# A nanobody against an RNase H type-1 domain protein

The starting design was a 118-residue nanobody (VHH) that could not be placed with confidence on its target, an RNase H type-1 domain-containing protein from Platanthera zijinensis.

The target sequence, possibly a single domain of that protein: MENINCSTVFPSTRYWGTNRPDRPSLSIFWCPPPLDWIKINVDGVVFPNNCAGIGVVVRNHRGDVQLVVGSGFLHWDPGQVELAALRSLRRLLSPDMLAAKCVIIEGDCKNVLEFCRTSMHRATWSDANFMAEDLSFLAELNQVMFRHIPREANRLADFCAKFGSTNDFV

The starting nanobody: QVQLVESGGGLVQAGGSLRLSCVVSGSISDDNPVGWYRQAPGKQRELVAAILDEEIKIYVDSVKGRFTISKDNAKKTVYLQMNSLKPEDTADYFCNLVDFERGYASVWGQGTQVTVSS

The predicted pose of the binder on its target:
């Protein structure tokens, strides 16, 4: 049981101004999507005082950032916060983004991504349940893929979620 | 206790450059993001740029390509290099550090005024 919650934040032990040894680098890189696709990285964080944030980053095949969003609110449940990041896409995607050949949605919370994947394909999807309506915009996409990635490959979205928790930005 | 002190503001003609400095004092992890904000008279404070490290930076659209954020951990300083300044960049500039170790509270500096004349 190595992960206790999605997007749980643990403080660094490194401090400003201290003498720092060279650190070994384990490089896990974010990879750009193919031509005419876009990749959306999402993250949600919850801190002990129930200060929560979401981050959303949209990048094209060259890695150019097309959208970056950080937004904060109060919440206690990391899974619901990560889901809120996905729901926010409903209002954030432009017509050009909706026209992409494929939208890859990546995050570091496997359970939330799997929930979204199964919700699109189960028999109750057509019933327009509360959850289906919140994610119904996904049907407007030509193709969507969900990909679980390690936190180290999701650094920009994680930064946006952390910084957005107290300082909204678009 | 963490404190932030800004400097480097002043009066400059349009098209000119300024470099703002934000000195971080006190003991705090270098994993805490630092941002530059600005507030023009009668307007809400808005983000300009933020940095965690040299690989993780963000800028608002109105300053992309003109402003560069950087940090020097040994000097405990975050810089905002502002080039090609425009009159609409006139504002009080504040640095902010988000201290997630202490309840995720924001720590603000006192601000430094930037005035860009036409």
């Amino acid at each position: 049981m190595e992960n206790i919650n999605c997007s749980t934040v643990f403080p660094s032990t490194r401090y400003w101004g201290t003498n720092r040894p060279d650190r070994p680098s384990l490089s896990i890189f974010w990879c750009p999507p193919p031509l005419d696709w876009i990749k959306i990285n999402v993250d949600g964080v919850v801190f002990p005082n129930n200060c929560a944030g979401i981050g959303v980053v949209v990048r094209n095949h060259r890695g150019d950032v097309q959208l970056v969003v950080g937004s904060g609110f109060l919440h206690w449940d990391p899974g619901q916060v990560e889901l809120a990041a996905l729901r926010s896409l409903r209002r954030l995607l432009s017509p050009d983004m909706l026209a992409a050949k494929c939208v890859i949605i990546e995050g570091d919370c496997k359970n939330v991504l799997e929930f979204c994947r199964t919700s699109m394909h189960r028999a109750t999807w057509s019933d327009a349940n509360f959850m289906a309506e919140d994610l119904s915009f996904l049907a407007e996409l030509n193709q969507v893929m969900f990909r679980h990635i390690p936190r180290e490959a999701n650094r920009l979205a994680d930064f946006c979620a952390k910084f957005g928790s107290t300082n909204d930005f678009v | 206790q963490v404190q932030l002190v800004e400097s480097g503001g002043g009066l400059v003609q349009a098209g000119g450059s300024l470099r703002l400095s934000c000195v971080v004092s006190g003991s705090i992890s270098d994993d805490n993001p630092v941002g530059w904000y600005r507030q023009a008279p009668g307007k809400q404070r808005e983000l300009v740029a933020a940095i965690l490290d040299e690989e993780i930076k963000i800028y608002v659209d109105s300053v992309k390509g003109r402003f560069t954020i950087s940090k020097d951990n040994a000097k405990k300083t975050v810089y905002l290099q502002m080039n090609s300044l425009k009159p609409e960049d006139t504002a009080d500039y504040f640095c902010n550090l988000v201290d997630f170790e202490r309840g995720y509270a924001s720590v603000w500096g006192q601000g430094t005024q930037v005035t860009v004349s036409s």

All structures and outcomes were computed, so each verdict describes a predicted interface that no experiment has tested. Residues are numbered sequentially along each chain, without an antibody numbering scheme. Each trial made one substitution in the running best and was judged against it.

## The CDR loops

Trial 1 introduced p.Phe100Tyr in CDR3, and the modelled interface was essentially unchanged. With or without the added hydroxyl, the nanobody had no dependable position, and the starting design remained the running best.

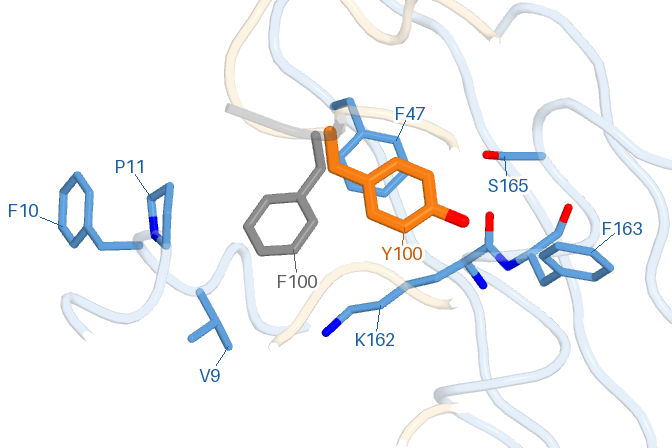
The binder's p.Phe100Tyr, old side chain gray and new orange, with target residues including Phe47, Lys162 and Phe163 in blue. In every panel, a dashed line is a polar contact in that particular model; the text follows the consensus of the predictions, so the two can differ.

In trial 2, p.Ile51Leu in CDR2 made the modelled interface deteriorate. The substitution only moved a branch in the side chain, and with neither design reliably placed, contacts could not explain the loss.

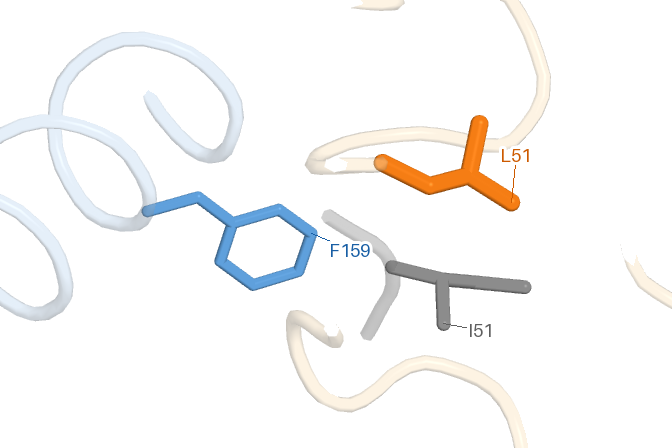
The binder's p.Ile51Leu with target Phe159.

The modelled interface also deteriorated in trial 3, with p.Ile56Trp in CDR2. A broad indole replaced a compact aliphatic group, and the nanobody's placement stayed uncertain.

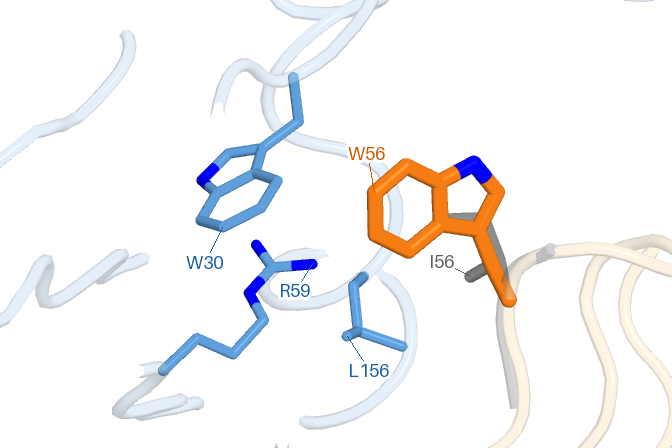
The binder's p.Ile56Trp with target Trp30, Arg59 and Leu156, the old binder overlaid on the new pose.

Trial 4 tried p.Ile56Tyr, and again the modelled interface deteriorated. There were no trustworthy contacts to compare, but the two results suggested that aromatic bulk suited this position poorly.

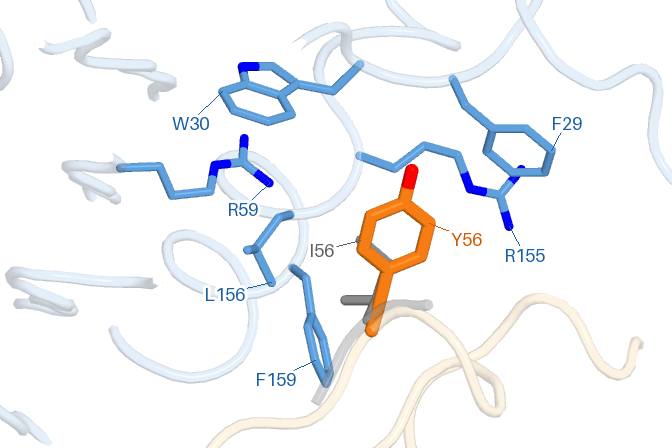
The binder's p.Ile56Tyr with target residues including Arg155, Leu156 and Phe159.

Trial 5 made p.Ile28Val in CDR1 and brought a deterioration of the modelled interface. The side chain became one carbon shorter, but without a settled pose the reason this mattered was unknown.

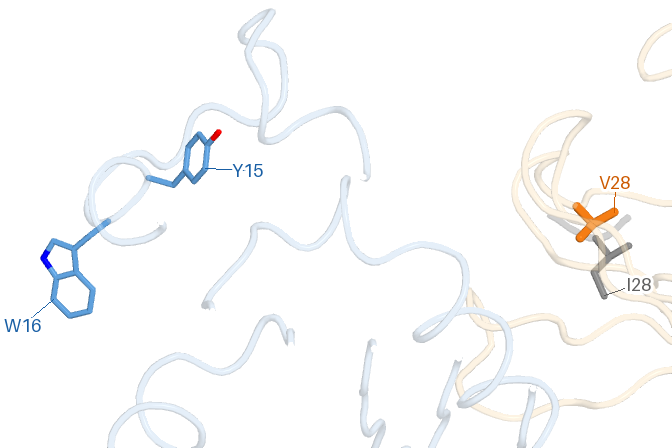
The binder's p.Ile28Val with target Tyr15 and Trp16.

## Positions 52 and 56 of CDR2

With p.Leu52His in trial 6, the modelled interface deteriorated. Exchanging a hydrocarbon side chain for a polar ring left the nanobody's orientation unresolved.

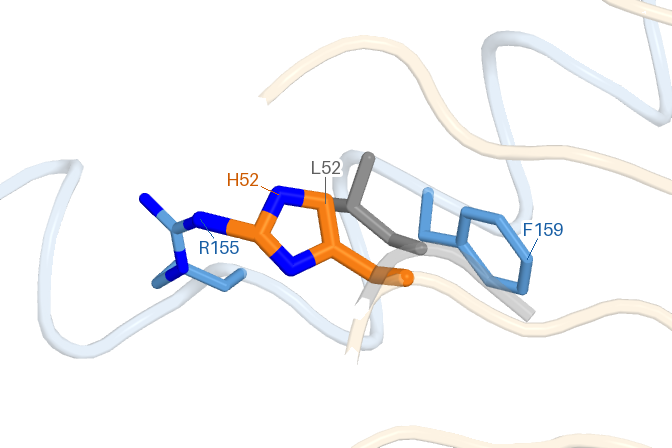
The binder's p.Leu52His with target Arg155 and Phe159.

With p.Leu52Asn in trial 7, the modelled interface improved, and the variant became the running best. For the first time the nanobody took a well-defined position, with its Asn52 resting against Phe159 on a target helix. Since histidine had not helped, polarity alone was an unlikely explanation. The smaller amide may have fitted beside the phenyl ring more easily than either leucine or histidine.

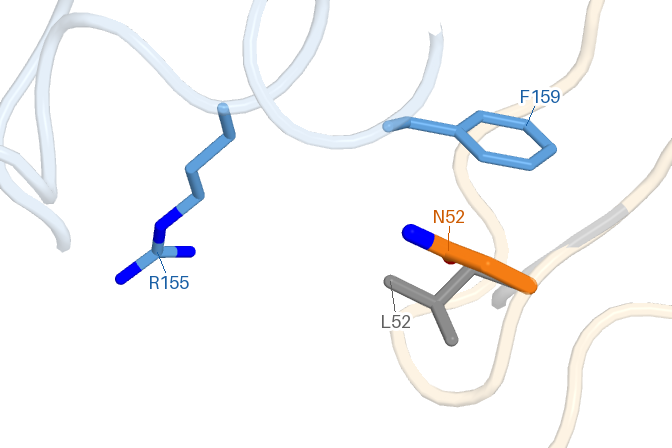
The binder's p.Leu52Asn with target Arg155 and Phe159.

Trial 8 repeated p.Ile56Trp on this new background, and the modelled interface deteriorated sharply. The binder's Ile56 had nestled against target Arg155, Leu156 and Phe159, whereas the tryptophan variant could no longer be placed reliably. That patch of helix probably had room for an aliphatic side chain but not for an indole.

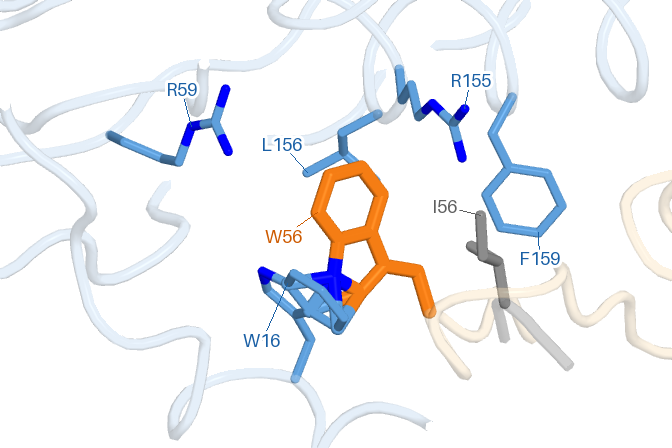
The binder's p.Ile56Trp with target residues including Arg155, Leu156 and Phe159.

## The base and body of CDR3

In trial 9, p.Asn96Gln improved the modelled interface and was carried forward alongside Asn52. The binder's Asn96 had formed a hydrogen bond with target Asn167, while Gln96, one methylene longer, only grazed target Phe163 and Thr166. Trading a hydrogen bond for such light contact did not account for the gain.

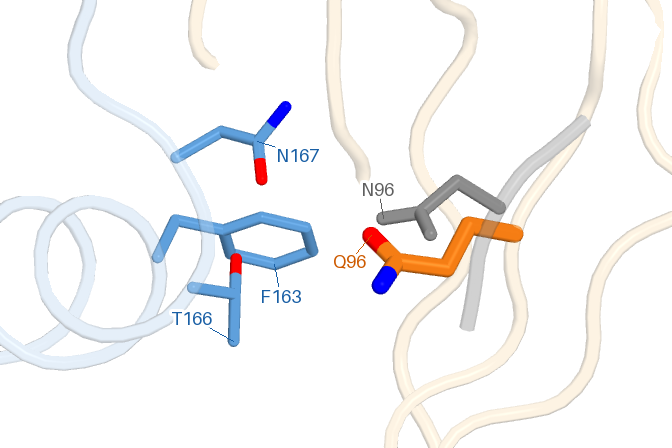
The binder's p.Asn96Gln with target Phe163, Thr166 and Asn167.

Trial 10 returned to p.Phe100Tyr, and this time the modelled interface deteriorated. The binder's Phe100 had lain against target Lys162 and Phe163. Tyrosine kept the lysine contact and reached target Phe47, on a strand, but lost Phe163. Elsewhere, the binder's Val60 parted from target Phe169. Accommodating the hydroxyl may have drawn the ring away from a useful aromatic partner.

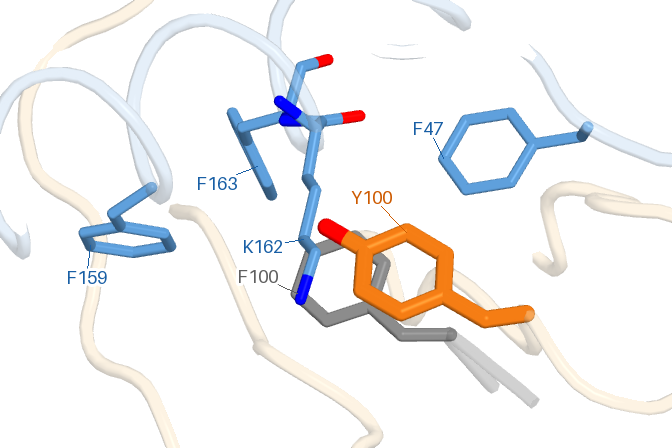
The binder's p.Phe100Tyr with target Phe47, Phe159, Lys162 and Phe163.

## Along the target helix

The modelled interface deteriorated severely with p.Glu54Val, a CDR2 substitution, in trial 11. The binder's Glu54 had made a salt bridge with target Arg155, and with valine the pose became uncertain. Losing the charge pair was one plausible cause, although a hydrophobic, beta-branched residue might also have disturbed the loop.

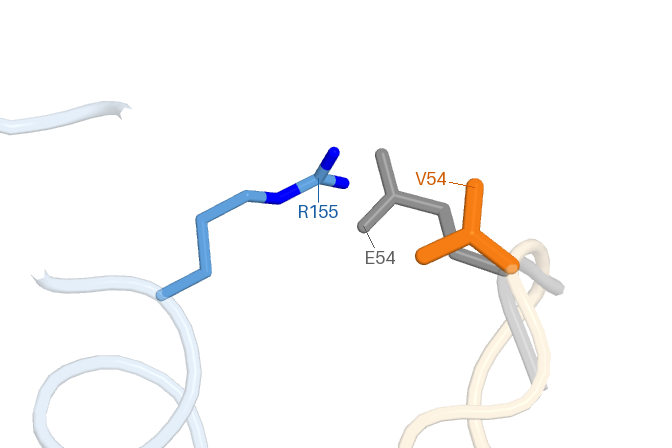
The binder's p.Glu54Val with target Arg155.

Trial 12 placed p.Phe100Met in CDR3, causing a large deterioration of the modelled interface. The phenyl ring had leaned on target Lys162 and Phe163, but the methionine variant had no dependable placement. Hydrophobicity alone seemed insufficient, perhaps because a flexible chain could not reproduce a flat, rigid face.

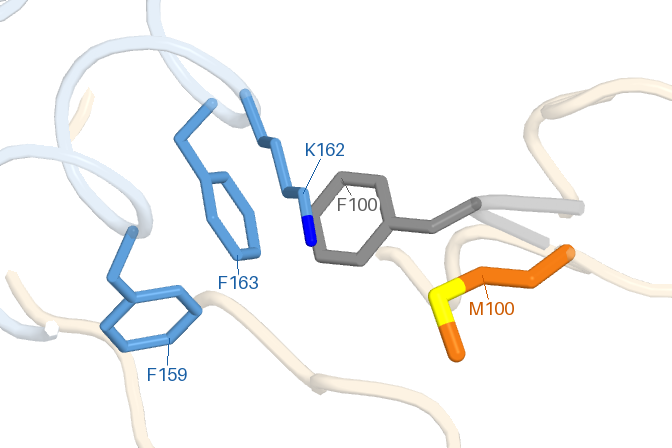
The binder's p.Phe100Met with target Phe159, Lys162 and Phe163, the variant overlaid on the earlier pose.

After p.Gly35Tyr in CDR1, in trial 13, the modelled interface deteriorated greatly. The binder's Gly35 had just brushed target Phe163, and tyrosine left the complex without a clear arrangement. The absence of a side chain probably gave the target's ring space that tyrosine would have occupied.

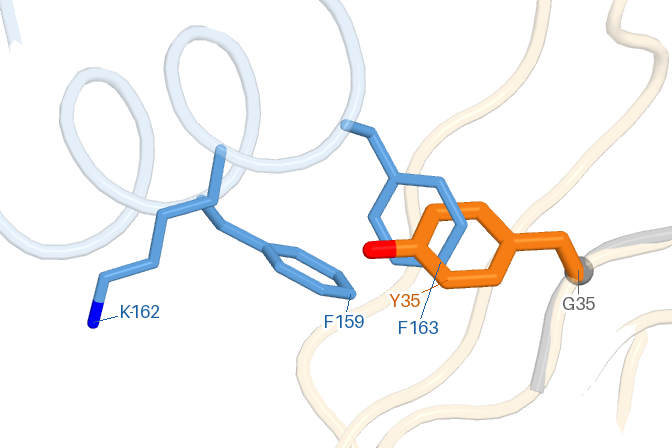
The binder's p.Gly35Tyr with target Phe159, Lys162 and Phe163, the variant overlaid on the earlier pose.

After p.Ile56Leu in CDR2, in trial 14, the modelled interface improved greatly, giving a new running best. Leucine met the same target residues as isoleucine had, namely Arg155, Leu156 and Phe159, so its partners alone did not explain the gain. The pose shifted, however, and moving the branch one carbon out from the backbone may have allowed a closer fit without the bulk of tryptophan or tyrosine. The salt bridge between binder Glu54 and target Arg155 disappeared, showing that this arrangement did not depend on it.

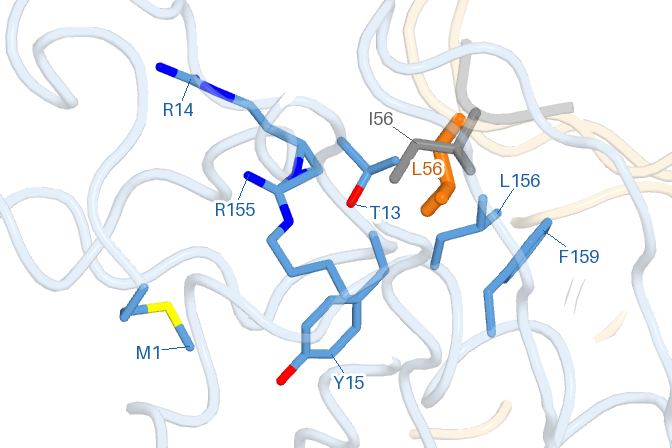
The binder's p.Ile56Leu with target residues including Arg14, Arg155, Leu156 and Phe159.

## The middle of CDR3

Trial 15 applied p.Phe100Tyr to the Leu56 design, and the modelled interface deteriorated steeply. By then the binder's Phe100 touched target Phe47, Lys162 and Phe163 together, and adding the hydroxyl cost the nanobody its defined pose. A substitution that had been neutral at the outset thus proved costly, perhaps because the ring's surroundings had become snug.

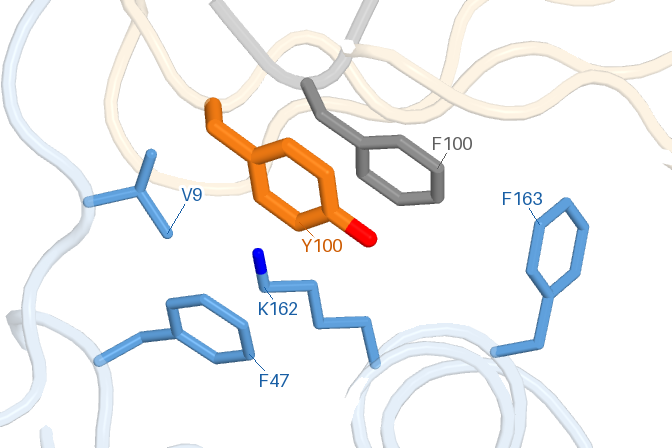
The binder's p.Phe100Tyr with target Val9, Phe47, Lys162 and Phe163.

In trial 16, p.Arg102Pro led to a large deterioration of the modelled interface. The binder's Arg102 had made no consistent contact with the target, while proline lay against target Pro48. Elsewhere, binder Arg45 lost its backbone hydrogen bond to target Asn167, binder Asp61 lost its main-chain hydrogen bond with target Val170, and binder Tyr104 left target Thr166. Proline's restricted backbone may have reshaped CDR3 and tilted the whole nanobody.

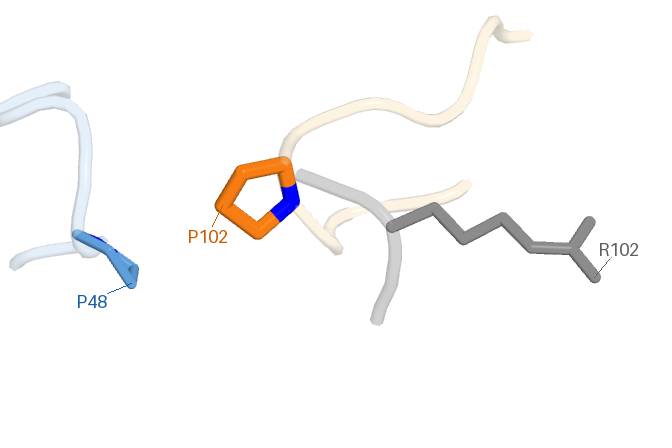
The binder's p.Arg102Pro with target Pro48, the old binder overlaid on the new pose.

## The interface as a whole

The best design overall came from trial 14 and carried p.Leu52Asn, p.Ile56Leu and p.Asn96Gln. Its modelled interface was greatly improved over the start and was predicted with confidence.

Its sequence: QVQLVESGGGLVQAGGSLRLSCVVSGSISDDNPVGWYRQAPGKQRELVAAINDEELKIYVDSVKGRFTISKDNAKKTVYLQMNSLKPEDTADYFCQLVDFERGYASVWGQGTQVTVSS

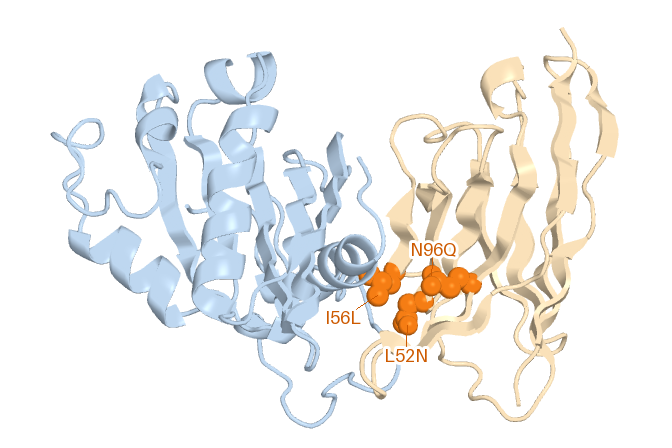
The final complex, with the target pale blue, the binder pale orange and the side chains that differ from the start as orange spheres.

The interface centred on the target's helical Phe159 and Phe163. The binder's Pro33 and Ala50 touched both rings. Its Asn52, Leu56 and Ile58 gathered around Phe159, and its Leu47, Val98 and Phe100 around Phe163, while its Tyr104 covered target Thr166.

The framework extended this surface toward the target's C-terminal loop. Binder Leu47 and Val60 joined Ile58 against target Phe169, and binder Tyr37 rested on target Asn167. Hydrogen bonds involving backbone atoms linked binder Arg45, Asp61 and Lys64 to target Asn167, Val170 and Val65, respectively. These framework positions were never varied, so their importance was inferred from contacts alone.

For this target, the predictions favored a binder that covered the phenylalanines with closely fitting, mostly nonpolar side chains. On the binder, that meant a small amide at 52, leucine at 56, an unmodified phenyl ring at 100 and the space left by glycine at 35. They also preferred glutamine at 96, for reasons the contacts did not reveal, and glutamate over valine at 54, at least before the pose shifted. They disfavored aromatic bulk at 35 or 56, histidine at 52, tyrosine or methionine at 100, and proline at 102.